# A nanobody against the RNA-binding protein KhpA

The surface covered by the nanobody ran across the strands of KhpA, a protein from Actinomycetota, and onto the neighboring helices. It mixed exposed hydrophobic side chains with acidic groups on the strands and arginines nearby. The structures were modeled, and every effect on binding is a prediction drawn from them rather than a measurement.

Target sequence: MTDAADKVEGLVEFVARSLVDEPDSVTVTSFEEDDGTLVIEVSASGSEVGKLIGRGGRTINAIRSVVRAAAVKREQRILVDVVDPE

Starting nanobody: QVQLQESGGGLVQTGGSLRLSCKASGRSISDSAMAWSRQAPGKQREFVASISHNGGRTYYSGSVKGRFTVSRDNAKETVYLQMNDLKPEDSAVYYCAASNEESPGTYLELYDYWGRGTQVTVSS

A model of the two together, with the target as the first chain:
């Protein structure tokens, strides 16, 4: 795991926690796929996840756009999945 | 604009297997995350499984994990749901869904296009 990956994961976590009313319900983890792609998994409690996703996915897609820009600069593909905490 | 058509549903005994297919037309789904949901009579539509655009990541609801497998064949514009060890509580209309995004999730709000559904009935 690179230092750049830790920074992008931290950025996603910071933003996700700032968007919800219960920041402690936000969990962010990451892993690399075999091709070097970094996958960031984000979850929140059922009552909070709508704030993270936003109407029509607008909020999560804005986060994805920022992550994509950071990924280009670092020459690493970074994708964001929104998943159930279970 | 994408159109999704599910097939492969039917009547099966408890413990049996079925394979559902979802054929996409109108535009390619090779850049789209895909999902399956289901709805039983009197219940809300629930998430079943999702798969990333390239098939590299899959997610499952807890009720089907270990029994169901989602897969895709982008060359055929088709997504599959292999359902093994079926139980009466799996009886539902199963719907295929596509996202405008490559990345999947386990929330149905992430998916933009929906098929008409295919009925799965599991008898005791």
């Amino acid at each position: 795991m690179t230092d750049a990956a830790d920074k992008v994961e931290g950025l996603v976590e910071f933003v996700a926690r700032s968007l919800v009313d219960e920041p402690d319900s936000v969990t962010v983890t990451s892993f690399e796929e075999d091709d070097g792609t970094l996958v960031i998994e984000v979850s929140a409690s059922g009552s909070e996840v709508g704030k993270l996703i936003g109407r029509g996915g607008r909020t999560i897609n804005a986060i994805r756009s920022v992550v994509r820009a950071a990924a280009v600069k670092r020459e690493q593909r970074i994708l964001v999945d929104v998943v159930d905490p279970e | 604009q994408v159109q999704l058509q599910e097939s492969g549903g039917g009547l099966v005994q408890t413990g049996g297997s079925l394979r559902l297919s979802c054929k996409a037309s109108g535009r390619s789904i090779s850049d789209s995350a895909m999902a399956w949901s289901r709805q039983a009579p009197g219940k809300q539509r629930e998430f079943v499984a999702s798969i990333s655009h390239n098939g590299g990541r899959t997610y499952y609801s807890g009720s089907v994990k270990g029994r169901f497998t989602v897969s895709r064949d982008n060359a055929k514009e088709t997504v599959y749901l292999q359902m093994n060890d079926l139980k009466p509580e799996d009886s539902a209309v199963y719907y295929c869904a596509a996202s405008n995004e490559e990345s999947p999730g386990t929330y149905l709000e992430l998916y933009d296009y929906w098929g008409r559904g295919t009925q799965v009935t599991v008898s005791s």

Numbering is sequential along each chain and follows no antibody scheme. In the starting model, the nanobody's CDR2 placed Arg57 and Tyr59 on the strands. CDR3 ran alongside the target's Val80 to Asp84 and set Tyr107 and Leu110 against the helical surface. Each variant was compared with the reference, the best design up to that point.

## Y59F

The Y59F variant was predicted to bind the target worse. In CDR2, Tyr59 had hydrogen-bonded to the target's Glu41 and Asp81 while resting against both and against Val83. Phenylalanine kept only the Val83 contact, and the nanobody's Arg57 and Thr106 also lost some packing. The hydroxyl was probably what suited an aromatic ring to this acidic spot.

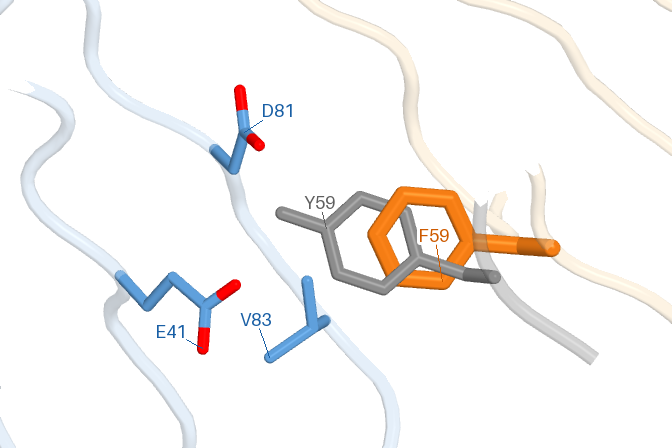
Y59F beside Glu41, Asp81 and Val83, with the old side chain in gray, the new one in orange and target residues in blue. Here and below, any dashes link polar atoms that lie close in one sampled model; only those that persist from model to model count as bonds in the text.

## R57L

On this prediction, R57L would weaken binding. Arg57 of CDR2 had lain across the target's Phe31, Val39 and Asp81, forming salt bridges with Glu33 and Asp81. Leucine reached only Val39. A purely hydrophobic side chain likely fitted poorly because it offered the surrounding carboxylates no polar partner.

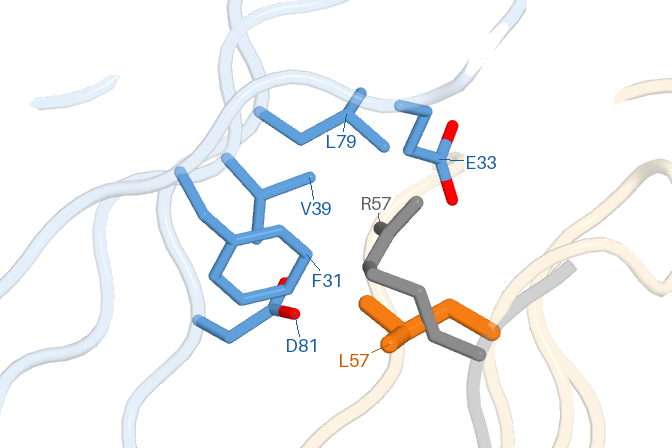
R57L with target Phe31, Glu33, Val39 and Asp81.

## Y59L/Y107P

Y59L/Y107P gave a far worse predicted binder, with no reliable placement on the target. Besides losing the Tyr59 hydrogen bonds, it gave up the CDR3 ring that had covered the target's Val49, Ile53, Val82, Val83 and Asp84. Proline is much smaller and also constrains the backbone, but its effect could not be separated from the leucine's.

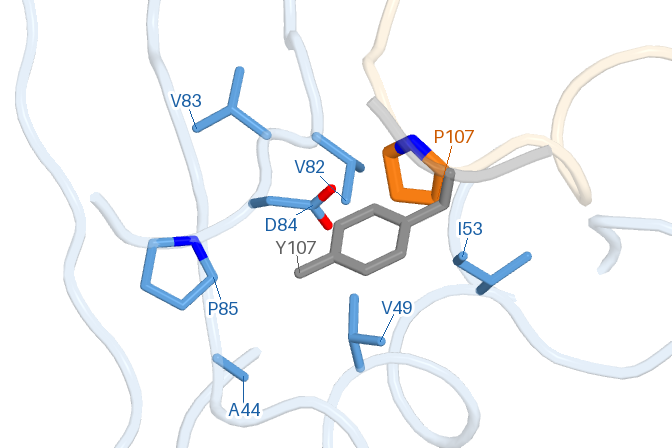
Y107P among target Val49, Ile53, Val82, Val83 and Asp84.

## E101L

The E101L variant bound less well in the model. Glu101 of CDR3 had rested against the target's helical Asn61, whereas leucine only grazed Asn61 and Arg64. This polar, positively charged stretch presumably favored a carboxylate over a hydrocarbon.

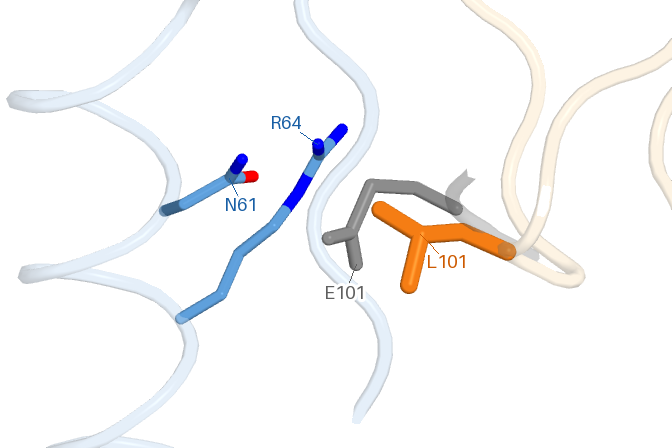
E101L near target Asn61 and Arg64.

## G56F/S103I

By this prediction, G56F/S103I would make binding much weaker. Gly56 in CDR2 had only brushed the target's Glu33, while Ser103 in CDR3 had hydrogen-bonded to the backbone of Val80. No dependable pose emerged. Crowding was plausible, since both substitutions added bulk, but neither could be singled out.

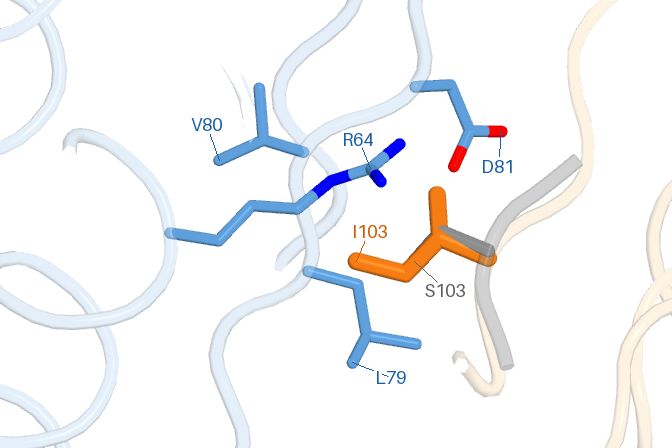
S103I with target Arg64, Leu79, Val80 and Asp81.

## G105M

G105M made a poorer binder in the calculation. Gly105 of CDR3 had hardly touched the target's Val82. Methionine reached the target's Arg64, and the nanobody's Leu110 gained contact with Ile60, but Glu101 came off target Asn61 and Tyr107 off target Val83. Accommodating a side chain here seemed to displace other parts of the loop.

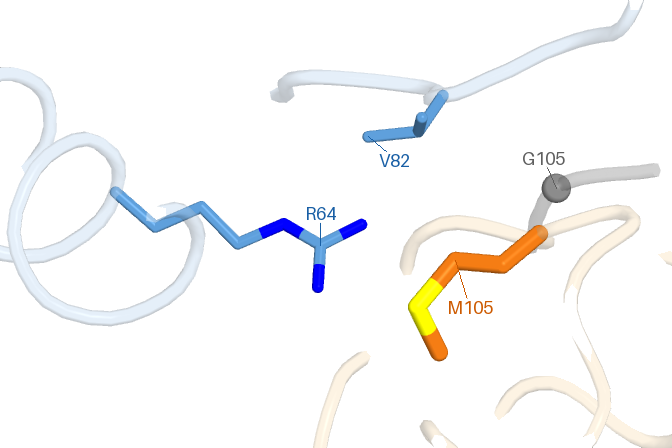
G105M beside target Arg64 and Val82.

## Y59I/T106H

For Y59I/T106H, the prediction was much worse binding, and the complex could not be modeled with confidence. Thr106 of CDR3 had paired backbone to backbone with the target's Val82, lain against Val83 and hydrogen-bonded to the Asp84 backbone. Histidine may have fitted that close approach badly, although isoleucine simultaneously removed the Tyr59 hydroxyl, whose loss had already proved costly in the models.

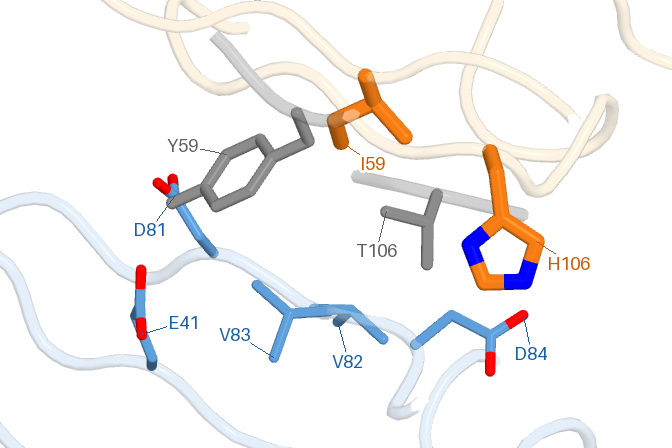
Y59I/T106H with target Glu41, Asp81, Val82, Val83 and Asp84.

## P104G

On this prediction, P104G would strengthen binding. Pro104 of CDR3 had simply leaned on the target's Asp81. Glycine used its backbone to hydrogen-bond with Arg64, Asp81 and the main chain of Val82, while the nanobody's Arg57 lost its packing against Asp81. Proline lacks an amide hydrogen and restricts the chain, so glycine probably freed the loop to pair more closely with the strand. This variant became the reference.

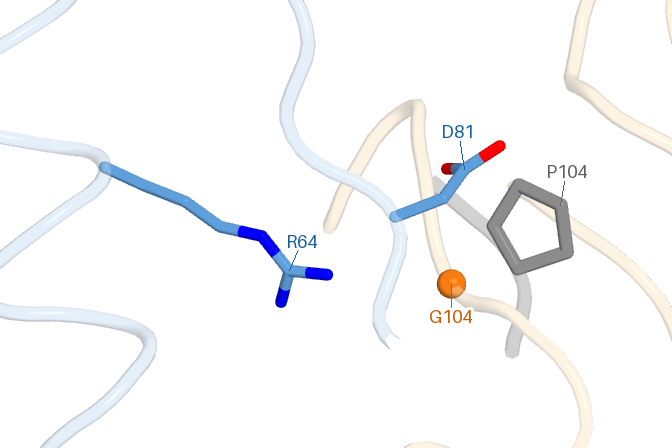
P104G next to target Arg64 and Asp81.

## T106N

T106N yielded a weaker predicted binder. Asparagine preserved threonine's contacts with the target's Val82, Val83 and Asp84 and added packing on Asp84. Elsewhere, the nanobody's Glu109 met target Ile53, and Gly104 lost its bond to target Arg64. These contacts did not clearly explain the decline; threonine's branched side chain may better support an extended backbone.

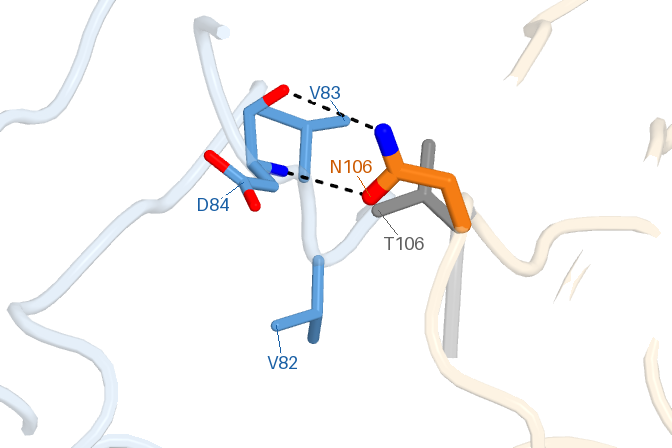
T106N along target Val82, Val83 and Asp84.

## H53Y/G56A

The H53Y/G56A variant was computed to bind better. In CDR2, His53 had hydrogen-bonded to the target's Arg77; tyrosine kept such a bond and also packed against the arginine. Ala56, like the glycine before it, only skimmed target Glu33. The nanobody's Gly104 lost its bond to target Arg64, suggesting that this bond was dispensable.

An aromatic face against arginine is a favorable arrangement, but alanine might also have steadied the loop, so the credit belonged to the pair. Both joined P104G in the new reference.

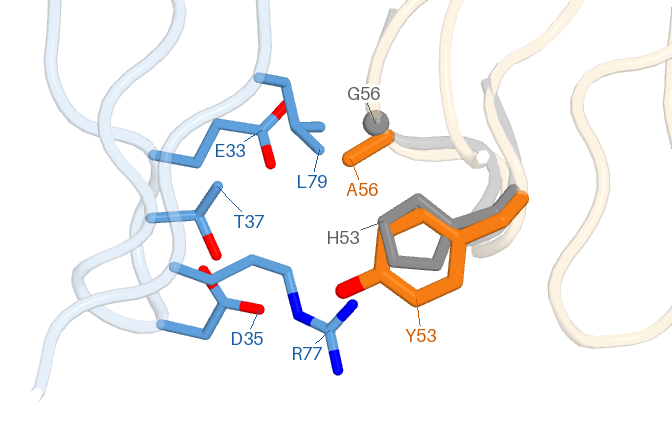
H53Y/G56A with target Glu33, Thr37, Arg77 and Leu79.

## E102P

In the model, E102P would leave binding about the same. Glu102 of CDR3 exchanged its salt bridge with the target's Arg77 for proline packing on Leu79, and the neighboring Glu101 lost contact with target Asn61. Either the salt bridge was worth little or the hydrophobic contact compensated. The reference kept Glu102.

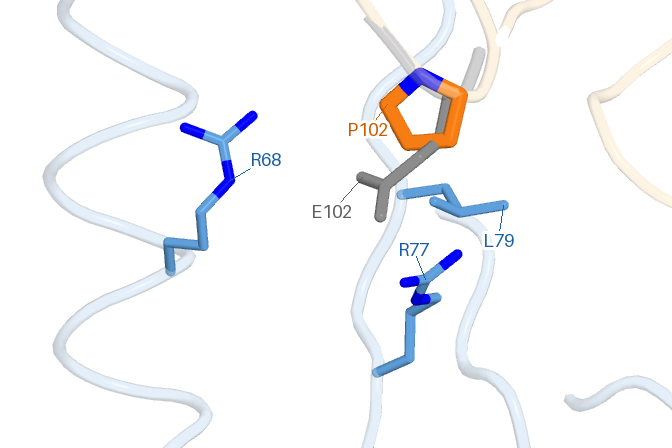
E102P near target Arg68, Arg77 and Leu79.

## Y53Q/T106N

Y53Q/T106N produced a far poorer predicted binder. Gln53 only grazed the target's Arg77 and Leu79, giving up the tyrosine's hydrogen bond and packing, while Asn106 made the same contacts as before. Among other shifts, the nanobody's Arg57 switched its salt bridge from target Glu41 to Asp81, and Tyr59 lost packing on Glu41. T106N alone had cost less in an earlier background, which suggested, without proving, that losing the ring added to the damage.

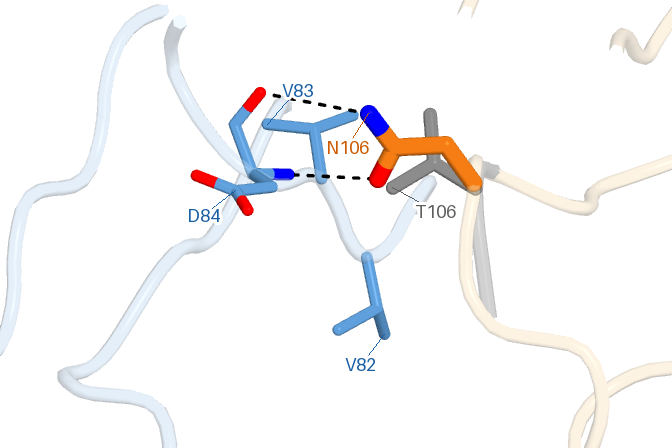
T106N with target Val82, Val83 and Asp84.

## Y59N/Y107L

The Y59N/Y107L variant was expected to bind much worse, and no trustworthy pose was found. Asparagine is polar but probably too short to replace Tyr59 at the target's Glu41 and Asp81. Leucine is hydrophobic but offers less surface than Tyr107 to the patch around target Val49 and Ile53. Either shortfall, or both, could have been responsible.

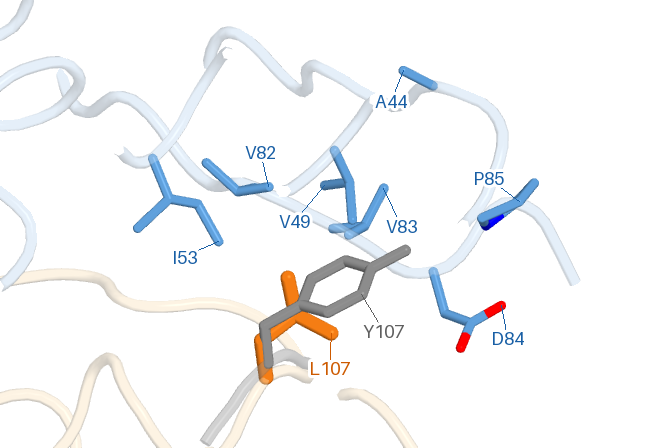
Y107L among target Val49, Ile53, Val82, Val83 and Asp84.

## A56R/S103P

According to the prediction, A56R/S103P would weaken binding greatly. Arg56 packed against the target's Glu33 without forming a salt bridge. In the reference, Ser103 touched target Leu79 and hydrogen-bonded to Asp81 and, through its backbone, to Arg64; proline packed on Arg64 and Leu79 but made neither bond. The nanobody's Glu101 also lost packing on target Asn61 and Arg64, and Arg57 again moved from Glu41 to Asp81. Proline may have distorted CDR3, though a contribution from Arg56 could not be excluded.

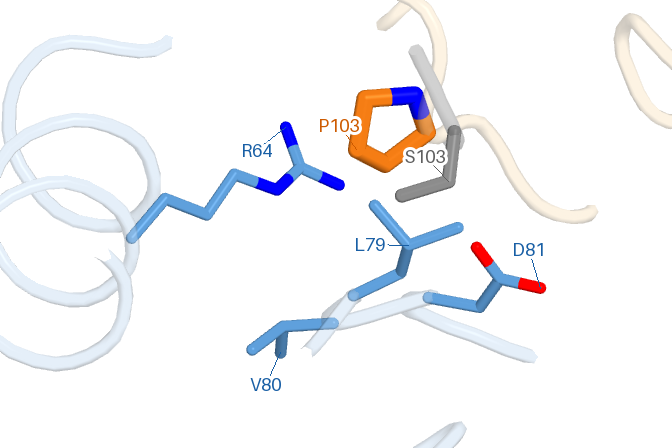
S103P with target Arg64, Leu79, Val80 and Asp81.

## E101Q/S103M

E101Q/S103M gave a much weaker binder in the model. Glu101 had by then been packing on the target's Asn61 and Arg64 and forming a salt bridge with Arg68; neutral glutamine held no lasting contact. Met103 merely brushed the serine's former partners. The nanobody's Glu102 lost its salt bridge and Tyr59 some packing as well. Lost charge and added bulk were both plausible causes.

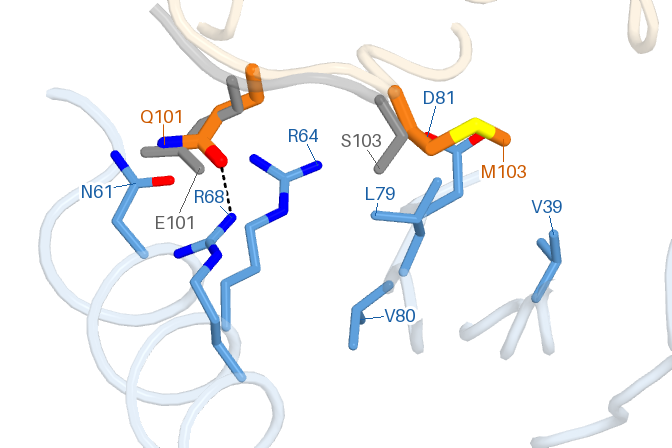
E101Q/S103M with target Asn61, Arg64, Arg68, Leu79 and Asp81.

## S103G

The S103G variant was predicted to bind about as well as the reference. Glycine gave up the serine's hydrogen bonds and only skimmed the target's Arg64 and Leu79 to Asp81, while the nanobody's Ala56 settled against target Glu33. The hydroxyl therefore seemed unnecessary. If position 103 contributed to the earlier losses, bulk or rigidity was the likelier reason. Serine stayed in the reference.

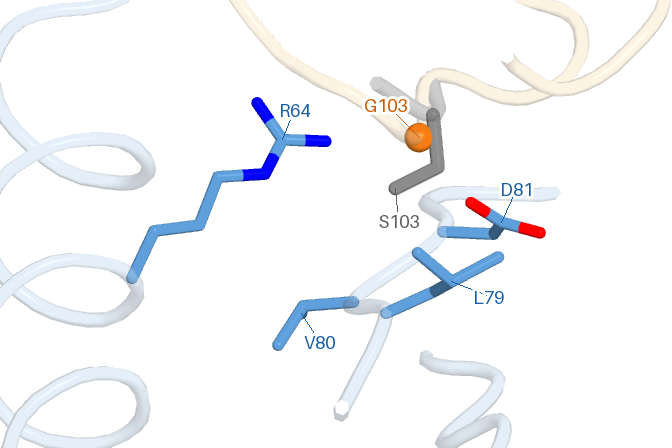
S103G beside target Arg64, Leu79, Val80 and Asp81.

## R57S/E109D

On this prediction, R57S/E109D would make little difference to binding. Ser57 lost the arginine's packing on target Phe31 and Glu33 and its salt bridge with Glu41, but kept Val39 and hydrogen-bonded to Asp81. Asp109 in CDR3, like the glutamate, hardly met target Ile53. The nanobody's Asn54 and Ala56 gained contacts with target Thr37, while residues 101 to 103 lost some of theirs.

Unlike leucine, serine could still partner a carboxylate, so polarity may have mattered more than charge at 57, though the second substitution clouded the comparison. Neither was carried forward.

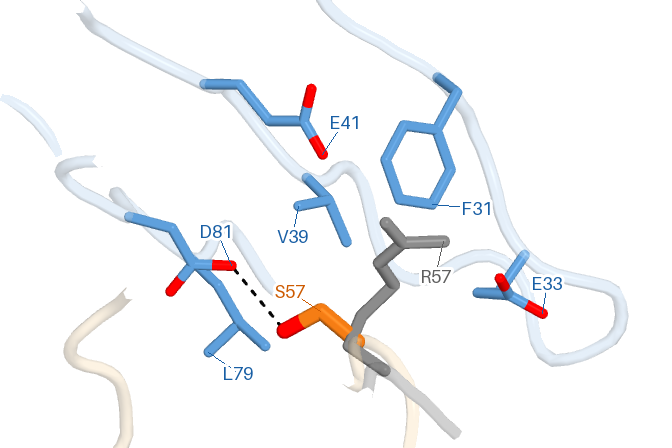
R57S with target Phe31, Glu33, Val39, Glu41 and Asp81.

## G104Y/Y107N

G104Y/Y107N made a far worse predicted binder, without a credible pose. It put a large ring where Gly104 had approached the target's Asp81 and Val82 closely, and a small polar group where Tyr107 had covered the hydrophobic patch. Both looked unfavorable, but their shares could not be resolved.

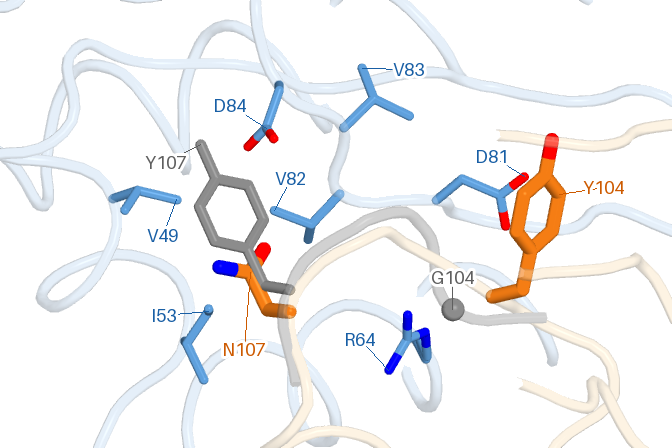
G104Y/Y107N with target Val49, Ile53, Arg64, Asp81 and Val82.

## G105Y

The G105Y variant was modeled as binding worse. Tyrosine packed on the target's Val83 and Asp84, where glycine had made only glancing contact with the strand. The nanobody gained polar contacts elsewhere, including a salt bridge from its Asp31 to target Arg77, but Tyr59 lost its hydrogen bonds to target Glu41 and Asp81. As with methionine, new contacts apparently came at the expense of more valuable ones.

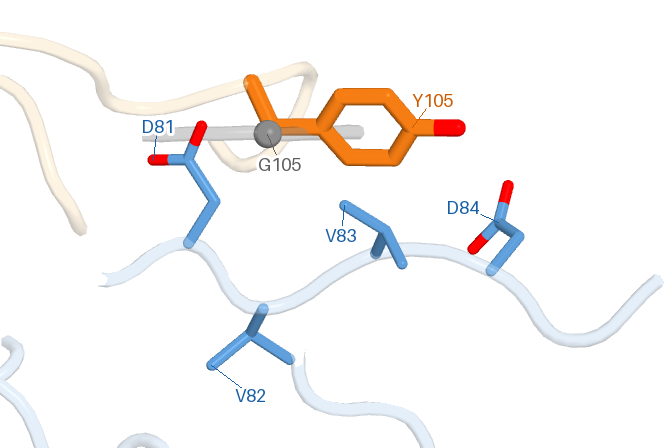
G105Y along target Asp81, Val82, Val83 and Asp84.

## What KhpA wants from a binder

The best design carried H53Y/G56A/P104G. It was predicted to bind far better than the starting nanobody, although confidence in its modeled interface was only moderate.

Final nanobody: QVQLQESGGGLVQTGGSLRLSCKASGRSISDSAMAWSRQAPGKQREFVASISYNGARTYYSGSVKGRFTVSRDNAKETVYLQMNDLKPEDSAVYYCAASNEESGGTYLELYDYWGRGTQVTVSS

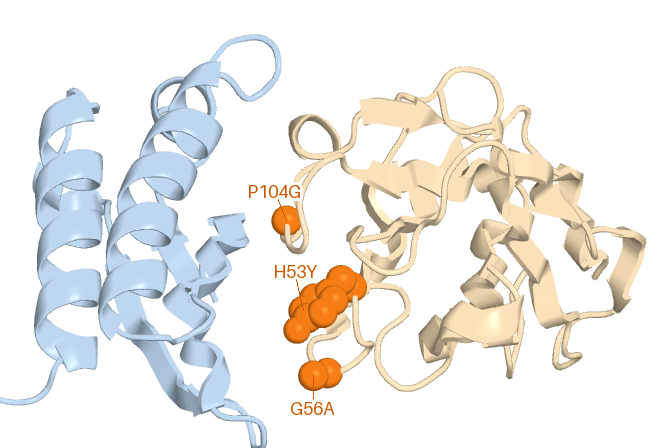
The final complex, with the target in pale blue, the nanobody in pale orange and the side chains changed by H53Y/G56A/P104G as orange spheres.

The predictions favored a CDR3 that lay close along the target's Asp81 to Asp84 strand and loop, with glycine at 104 and 105, threonine at 106 and a small residue at 103. Tyr107 and Leu110 covered the hydrophobic patch around target Ile53 and Val82. Every replacement of Tyr107 fared badly, though always alongside another substitution. Glu101 suited the basic helix, whereas Glu102 was replaceable by proline.

In CDR2, the models favored Tyr59, with its hydroxyl between target Glu41 and Asp81, and a polar side chain at 57. Tyr53 against target Arg77 was favored together with Ala56. The changes to avoid, on these predictions, were bulk or proline at positions 103 to 105, the loss of the interface tyrosines, and hydrophobic replacements for the residues facing the target's charges at 57 and 101.